User: The target is a rhodanese domain-containing protein from Candida: MTKIYSFSDLRFISRKTLKNWIQNGLSPSGKFLVIDVRDSDYIGGHIKNSINLPSNTFYDFLPNLYKKLYDDNIKVVVFHCMLSQSRGPSATLKFLRGIEEINQLEIKEHANNIDVFVLKGGFSKWQQDYGLDKSLTDNYNEEIWKFGME

The starting minibinder is: MKSFQEVVEENEKAVEEAEKKGKSPEEVRKIAEKYAGMMVLLAMMALAKQGKAKEFPPKNKEFLKKQMKDKEFRELEKKYLQ

In silico complex, binder last:
């Protein structure tokens, strides 16, 4: 019996929790991957070691993502966008609902055992606390984030 | 002129209000896309100010060119960036 997922089933983690995972190199469950689904607003940096799978093509990339998670033995996935209010949660739901469509049994079983989260506050809140910390944020451009401030 | 950070915050407010009003996902996406256009424009201006205009990604330039043709984006640009 396949679980039917809704937005109310989504789990969130704080940026402090994710910071600790990055600093430790592991989540409590093992290897983790951060997936940034920003589209045209993928600007001003990104979370350390995250990958960008833009939301507008995310569904088409899902089979490749499930295989990557299996091949790399990833146990935890964290989705986010700029604010984690719409695109991040939507991508997470698509990920969870798409597991039942996986044809390769071993990949499907692996995906069913992944702990899946949304990063609360998205990159906007992340960069406020951790943007300048190169151990936590890649390619940060503070001048973009401050542009236009008086 | 609104700063880059302020445009990000305005996007959050606009999306929240649209969702509270029951706007369709397509309507919400269109709102967010216009704010993304303003973010891209501000990022390009920031890089140009730093002498780093060459570092601006080609895909973001193409996105901005399309946004500059959109009347609704031009109205938002006038409102927030002038």
């Amino acid at each position: 019996m396949t679980k039917i997922y809704s937005f109310s089933d989504l789990r969130f983690i704080s940026r402090k929790t994710l910071k600790n995972w990055i600093q430790n190199g592991l989540s409590p469950s093992g290897k983790f991957l951060v997936i940034d689904v920003r589209d045209s607003d993928y600007i001003g940096g990104h979370i350390k070691n995250s990958i960008n799978l833009p939301s507008n093509t995310f569904y088409d990339f899902l089979p490749n993502l499930y295989k990557k998670l299996y091949d790399d033995n990833i146990k935890v996935v964290v989705f986010h966008c700029m604010l984690s209010q719409s695109r991040g949660p939507s991508a997470t739901l698509k990920f969870l609902r798409g597991i039942e469509e996986i044809n390769q049994l071993e990949i499907k079983e692996h995906a069913n055992n992944i702990d899946v989260f949304v990063l609360k506050g998205g990159f906007s809140k992340w960069q406020q606390d951790y943007g300048l910390d190169k151990s936590l944020t890649d390619n940060y451009n503070e001048e973009i984030w401050k542009f236009g401030m008086e | 002129m609104k700063s880059f950070q302020e445009v990000v915050e305005e996007n959050e407010k606009a999306v929240e209000e649209a969702e509270k009003k029951g706007k369709s996902p397509e309507e919400v996406r269109k709102i967010a896309e216009k704010y993304a256009g303003m973010m891209v424009l501000l990022a390009m201006m920031a890089l140009a100010k730093q002498g780093k205009a060459k570092e601006f990604p080609p895909k973001n330039k193409e996105f901005l060119k399309k946004q500059m043709k959109d009347k609704e984006f031009r109205e938002l640009e006038k409102k927030y960036l002038q």

Expert: All structures and binding outcomes here are computed predictions, and none has been measured.

User: Binder N60, in helix 3, hydrogen-bonds to the backbone of target S40. Might N60→D be expected to bind more poorly?

Expert: Yes, poorer binding is expected. The aspartate only grazes S40, so the lost hydrogen bond is the likely cost.

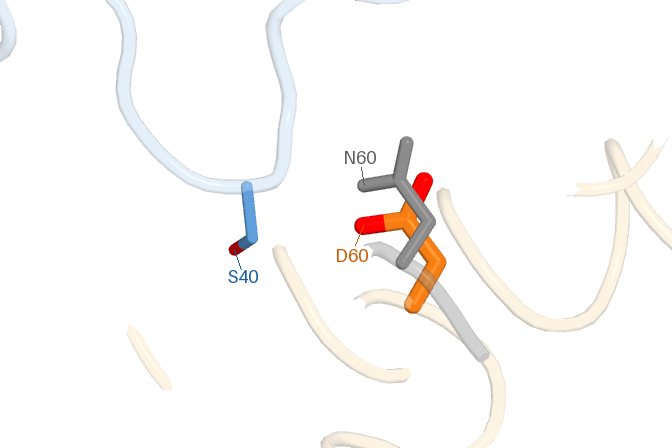
N60→D beside target S40, with the old side chain gray, the new one orange and the target blue. In every panel, a dashed line is a polar contact in that particular model; the discussion ignores those that don't recur across predictions.

User: Binder L42 and M45, in helix 2, rest against target F147. With L42→F/M45→A/N60→D, would the complex be more or less stable?

Expert: Far less stable, by prediction, with no reliable placement of the binder. Trimming M45 may uncover F147, compounding the cost of N60→D.

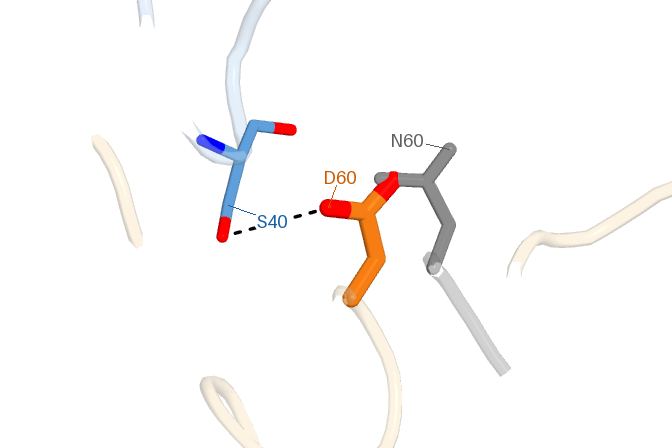
The N60→D change of this variant, with target S40.

User: Binder E16 hydrogen-bonds to target Q85, while L42 and L47 touch target F147 and I144. Is binding enhanced by E16→N/L42→W/L47→K?

Expert: No, predicted binding is greatly diminished, and no dependable complex emerges. A charge beside hydrophobic I144 and a bulky tryptophan are both plausible causes.

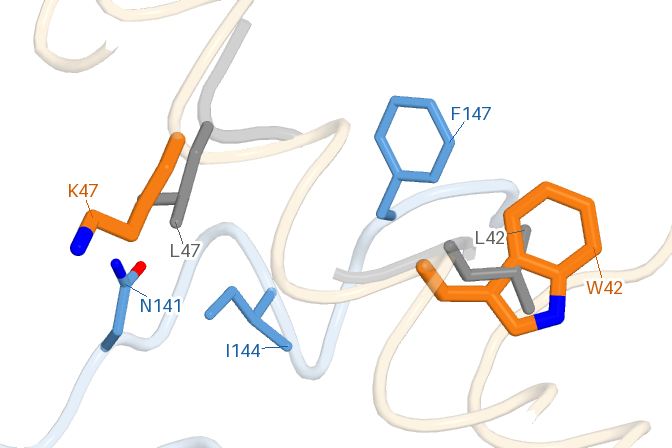
L42→W/L47→K laid onto the earlier pose, with target N141, I144 and F147.

User: Binder E12 contacts target L83 and Q85, L42 meets target F147, and A46 meets both I144 and F147. Does E12→I/L42→E/A46→I make the binder stick better?

Expert: No, modelled binding is much worse, and the binder's position is uncertain. Isoleucine cannot keep E12's hydrogen bond to Q85, and an acid and extra bulk may disturb the packing around F147.

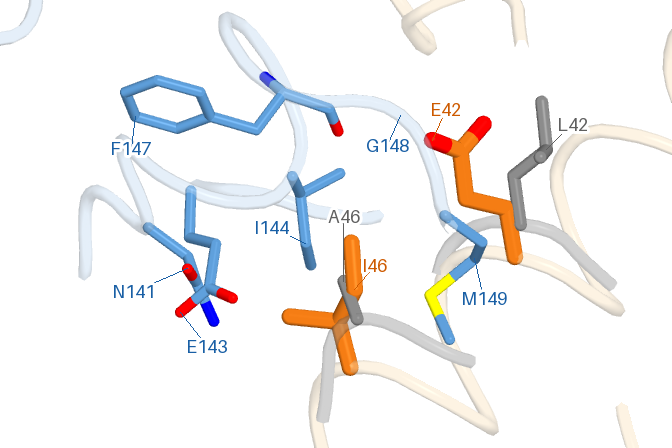
A46→I/L42→E near target E143, I144 and F147.

User: Binder F4, in helix 1, nestles against target I43, I144 and W145; L47 touches target I144, and Q50 target E143. Might F4→K/L47→T/Q50→E bind more poorly?

Expert: Yes, far poorer binding is expected, with no trustworthy pose. Replacing an aromatic ring with a charge among hydrophobic residues is a likely contributor.

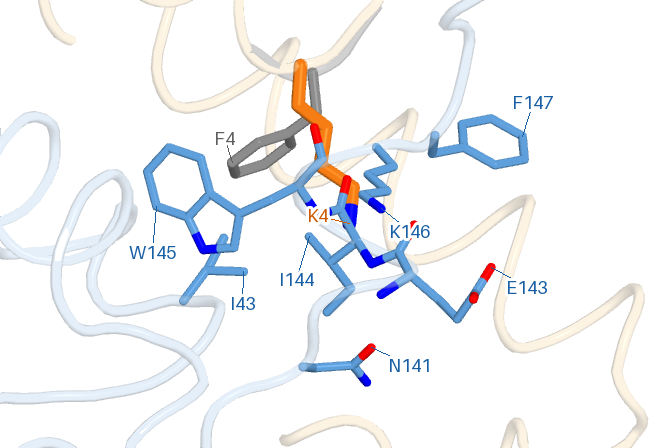
F4→K laid onto the earlier pose, with target I43, I144, W145 and F147.

User: Binder Q5 hydrogen-bonds to target Q127 and touches W145 and M149; L42 and Q50 meet target F147 and E143. Would Q5→K/L42→S/Q50→E make the complex more or less stable?

Expert: Less stable, as modelled. K5 loses the hydrogen bond, S42 hardly reaches F147, and E50 stays against E143. A new salt bridge from binder K52 to E143 apparently cannot offset the losses.

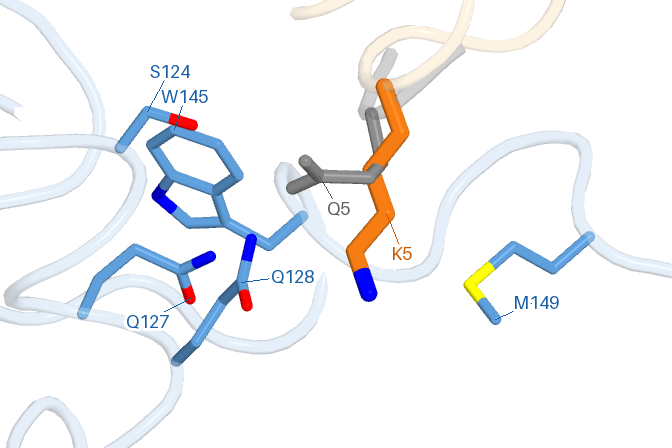
Q5→K with target Q127, W145 and M149.

User: Binder V40, in helix 2, lies against target I43. Is binding enhanced by V40→I?

Expert: No, it is predicted to be diminished. The isoleucine meets target S40 instead, and exchanging a hydrophobic partner for a polar one may be the cost in this pose.

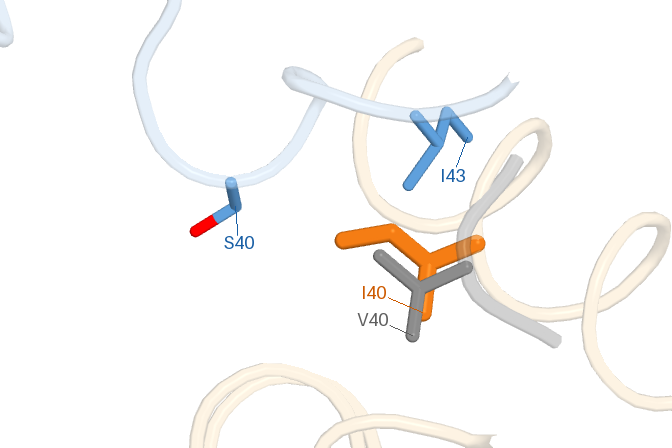
V40→I with target S40 and I43.

User: Binder V8 touches target M82 and W145, E16 bonds to target Q85, and L42 meets target F147. Does V8→L/E16→H/L42→F improve binding?

Expert: No, computed binding is worse. L8 and F42 keep the same partners, but H16 has no stable contact, which suggests the lost Q85 hydrogen bond matters.

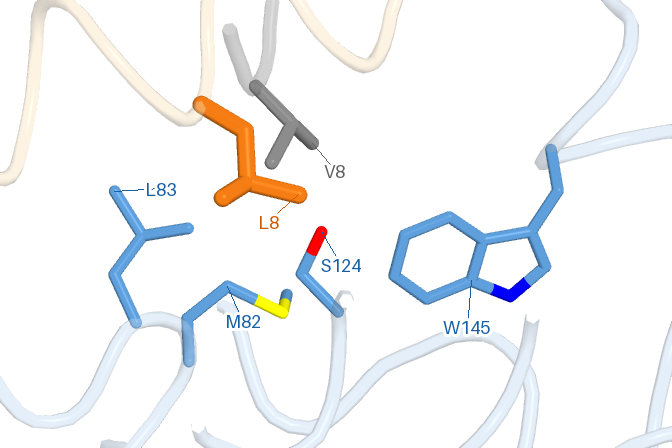
V8→L with target M82, L83, S124 and W145.

User: Binder S3, in the opening loop, touches target G148 and M149; N11 grazes target L83, and N60 bonds to target S40. Might S3→T/N11→G/N60→D bind more poorly?

Expert: No; it is predicted to bind better, and becomes the best design so far. The binder shifts. T3 meets target K146 and F147, binder Q5 gains a backbone hydrogen bond with target W145, and binder E12 moves to target S124, K125 and Q128. Binder D60 hydrogen-bonds to target S40 and N56, despite the like charge of target D39 nearby. Since N60→D alone is unfavorable, its fit probably depends on the new pose, and no single change can take the credit.

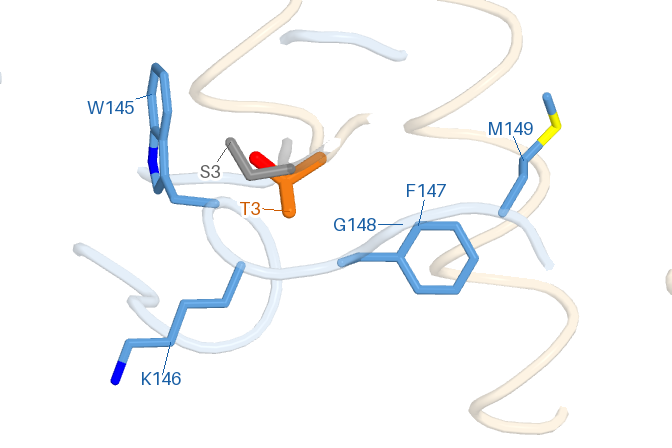
S3→T with target K146, F147, G148 and M149.

User: In this design, binder F4 touches target D41, M82, I144 and W145; V40 meets target D41, and M45 target F147 and M149. Would adding F4→E/V40→K/M45→A make the complex more or less stable?

Expert: Much less stable in the prediction, which cannot place the binder with confidence. Losing the ring and the methionine probably strips away important hydrophobic packing.

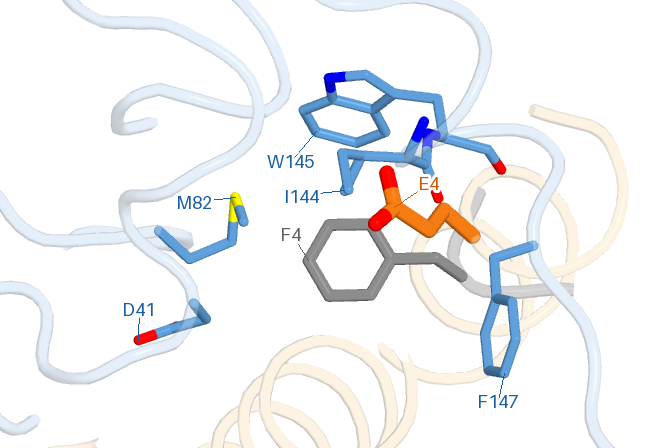
F4→E laid onto the earlier pose, with target D41, M82, I144 and W145.

User: Binder T3 touches target K146 and F147, and E33 grazes target S86. Binder E12 hydrogen-bonds to target S124 and Q128 and forms a salt bridge with K125. Is binding enhanced by T3→I/E12→D/E33→K?

Expert: No, predicted binding falls sharply. I3 makes a backbone bond with F147, and K33 has no lasting contact. D12 keeps S124 and touches target L83, but loses K125 and Q128, perhaps because aspartate is too short to span them.

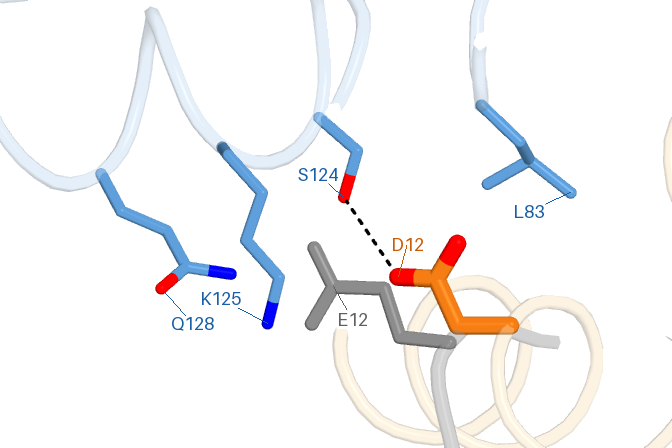
E12→D with target L83, S124, K125 and Q128.

User: Binder V40 now rests on target D41. Does V40→I make this design stick better?

Expert: Yes, modelled binding improves, and the change is carried forward. I40 lies against target D39, although binder K59 loses a salt bridge with target D60. The extra methyl group may fit better in the shifted pose, which would explain why the same change fares differently in the starting design.

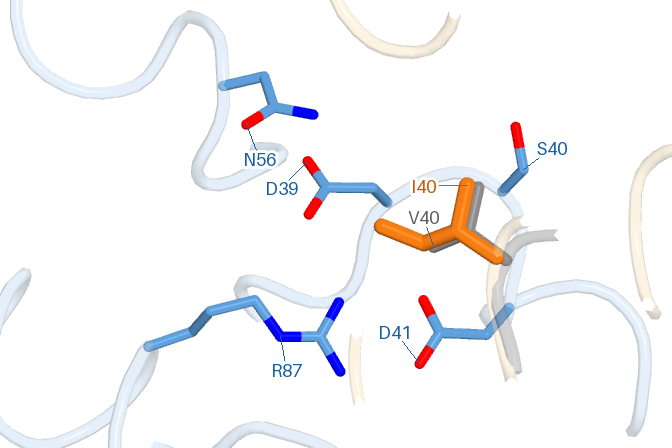
V40→I with target D39, S40 and D41.

User: Binder V15 touches target Q85, A43 sits against target S40, D41 and I43, and M45 meets target F147. Might V15→T/A43→E/M45→F bind more poorly?

Expert: Yes, much poorer binding is expected. F45 keeps F147, but the pose moves, T15 loses Q85, and E43 retains only I43. Glutamate may be too large and too negative for a spot beside D41.

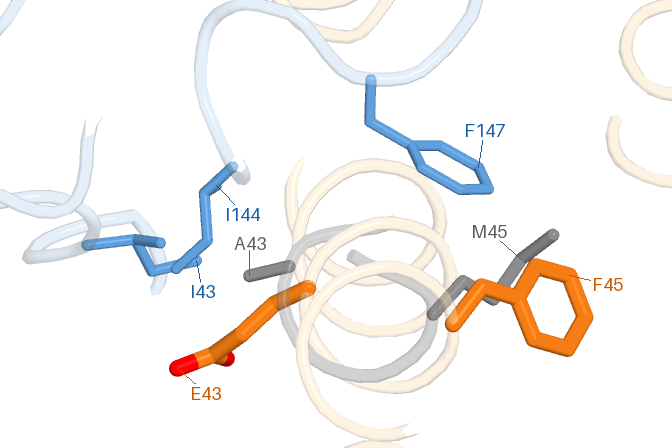
A43→E/M45→F with target I43, I144 and F147, the old binder laid onto the new pose.

User: Binder F4 sits among target D41, M82, I144 and W145; M39 shares D41 and M82, and K49 touches target F147. Would F4→E/M39→D/K49→A leave the complex more or less stable?

Expert: Far less stable, by prediction, with no convincing arrangement. Two acids replace hydrophobic side chains near target D41, probably adding repulsion to lost packing.

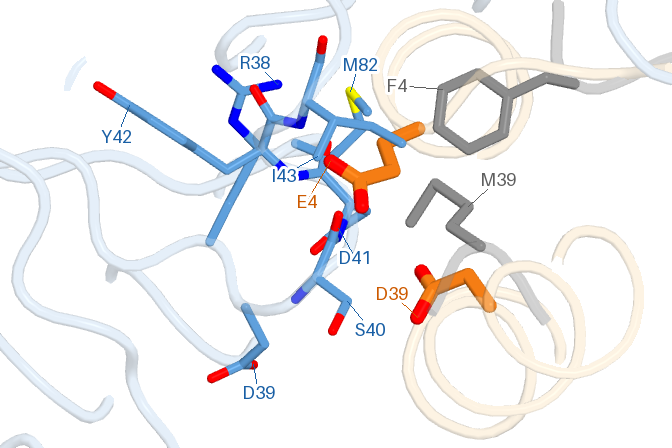
F4→E/M39→D laid onto the earlier pose, with target D39, D41, I43 and M82.

User: Binder F4 has those same partners, L42 lies by target F147, and M44 only brushes target S40. Is binding enhanced by F4→Y/L42→F/M44→Q?

Expert: Yes, predicted binding is enhanced, making this the best design so far. Y4 keeps the aromatic packing and adds a hydrogen bond to the backbone of target D41. Q44 hydrogen-bonds to S40, and F42 stays on F147. The new bonds plausibly explain the gain, though no variant isolates these changes.

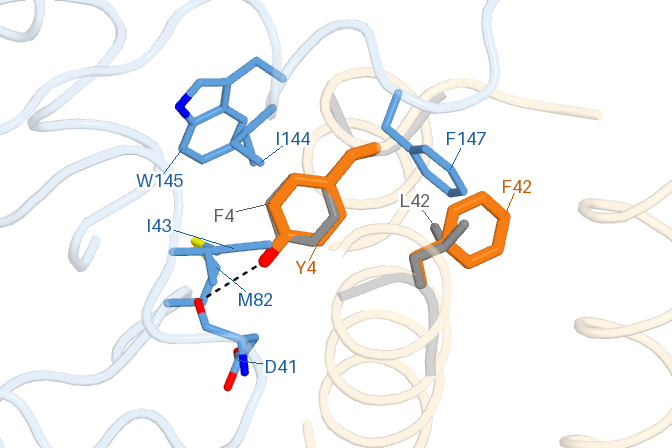
F4→Y/L42→F with target D41, I43, M82, W145 and F147.

User: Binder T3 touches target K146 and M149, Y4 holds the site just described, and E12 engages target S124, K125 and Q128. Does T3→E/Y4→A/E12→S make the binder stick better?

Expert: No, computed binding is far worse, with no reliable pose. Alanine presumably leaves the aromatic site empty, and serine cannot replace the salt bridge.

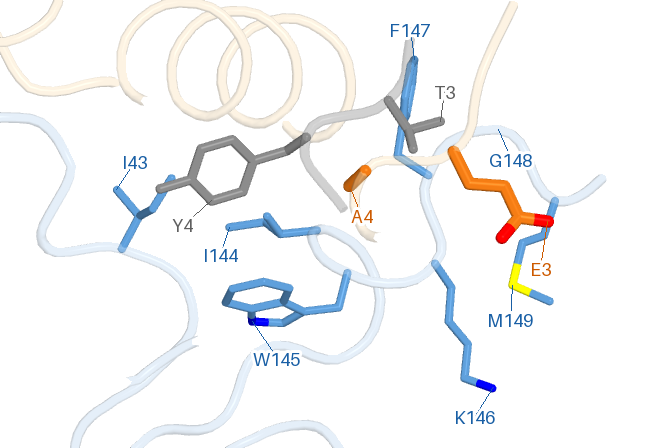
Y4→A/T3→E with target I43, W145, K146 and M149.

User: Binder E12 has those polar partners, I40 meets target D39, and K59 touches target N56 and T57. Might E12→V/I40→V/K59→M bind more poorly?

Expert: Yes, far poorer binding is expected. V12 and M59 scarcely reach the target, and V40 returns to target D41. Losing E12's polar bonds probably adds to the cost of undoing V40→I.

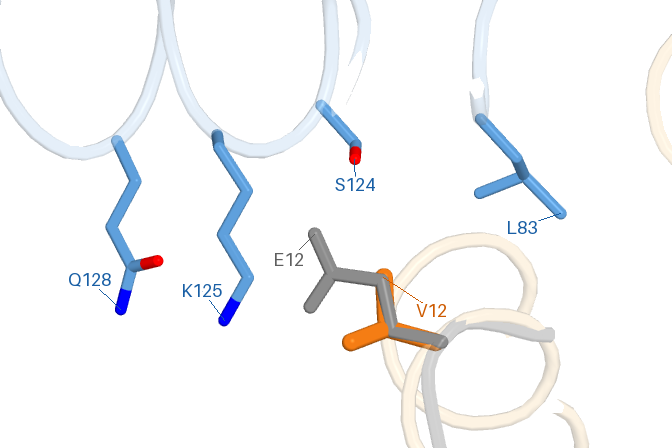
E12→V with target L83, S124, K125 and Q128.

User: Binder E16 and Y35 graze target K125 and L83, while Q44 hydrogen-bonds to target S40. With E16→D/Y35→E/Q44→I, would the complex be more or less stable?

Expert: Much less stable, as modelled. None of the new side chains holds a contact, the binder shifts, and its Y4 loses the bond to target D41. Removing the S40 hydrogen bond may contribute, but the contacts do not explain what the other changes do.

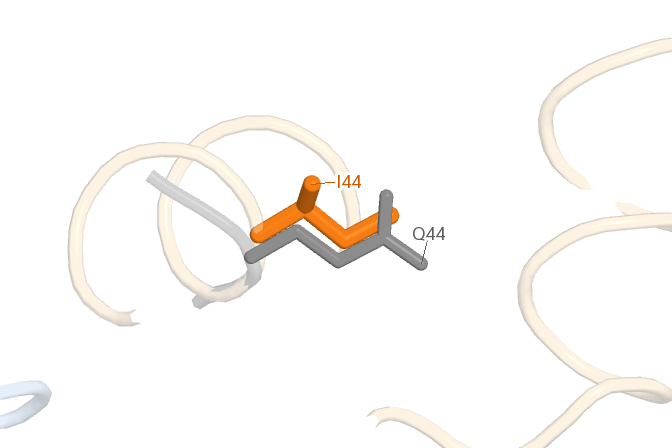
Q44→I, with the old binder laid onto the new pose.

User: Which design is best overall?

Expert: The one carrying S3→T/F4→Y/N11→G/V40→I/L42→F/M44→Q/N60→D. It has a confidently modelled interface and is predicted to bind far better than the start: MKTYQEVVEEGEKAVEEAEKKGKSPEEVRKIAEKYAGMMILFAQMALAKQGKAKEFPPKDKEFLKKQMKDKEFRELEKKYLQ

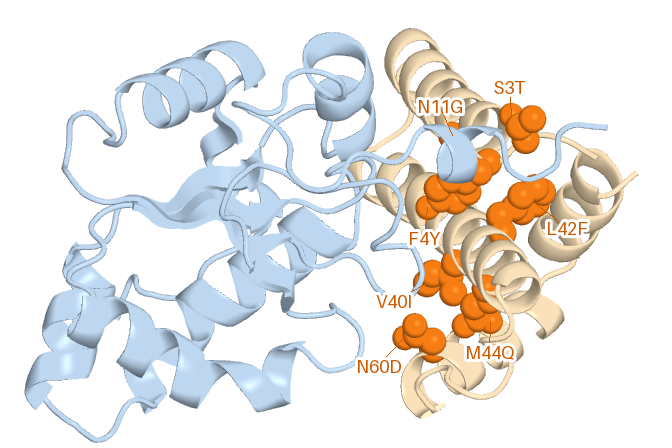
The final complex, with the target pale blue, the binder pale orange and the changed side chains as orange spheres.

User: What does this target want from a binder?

Expert: In helix 1, the predictions favor an aromatic residue at position 4 against target I43, M82, I144 and W145, with tyrosine also reaching the D41 backbone. Binder positions 4 and 5 make backbone bonds to target F147 and W145. At position 12, glutamate has the length and charge to engage target S124, K125 and Q128.

In helix 2, they favor hydrophobic side chains at 42, 45 and 46 around target F147, and at 39 and 47 against target M82 and I43. Binder position 43 appears to suit a small residue, and 44 a hydrogen-bonding partner for target S40. Binder I40 and D60 are favored only in the shifted pose.

The predictions argue against removing the ring at binder position 4, shortening E12 or making it nonpolar, and placing charges at 39, 42, 43 or 47. These warnings come from variants with several changes, so each position's share remains an inference.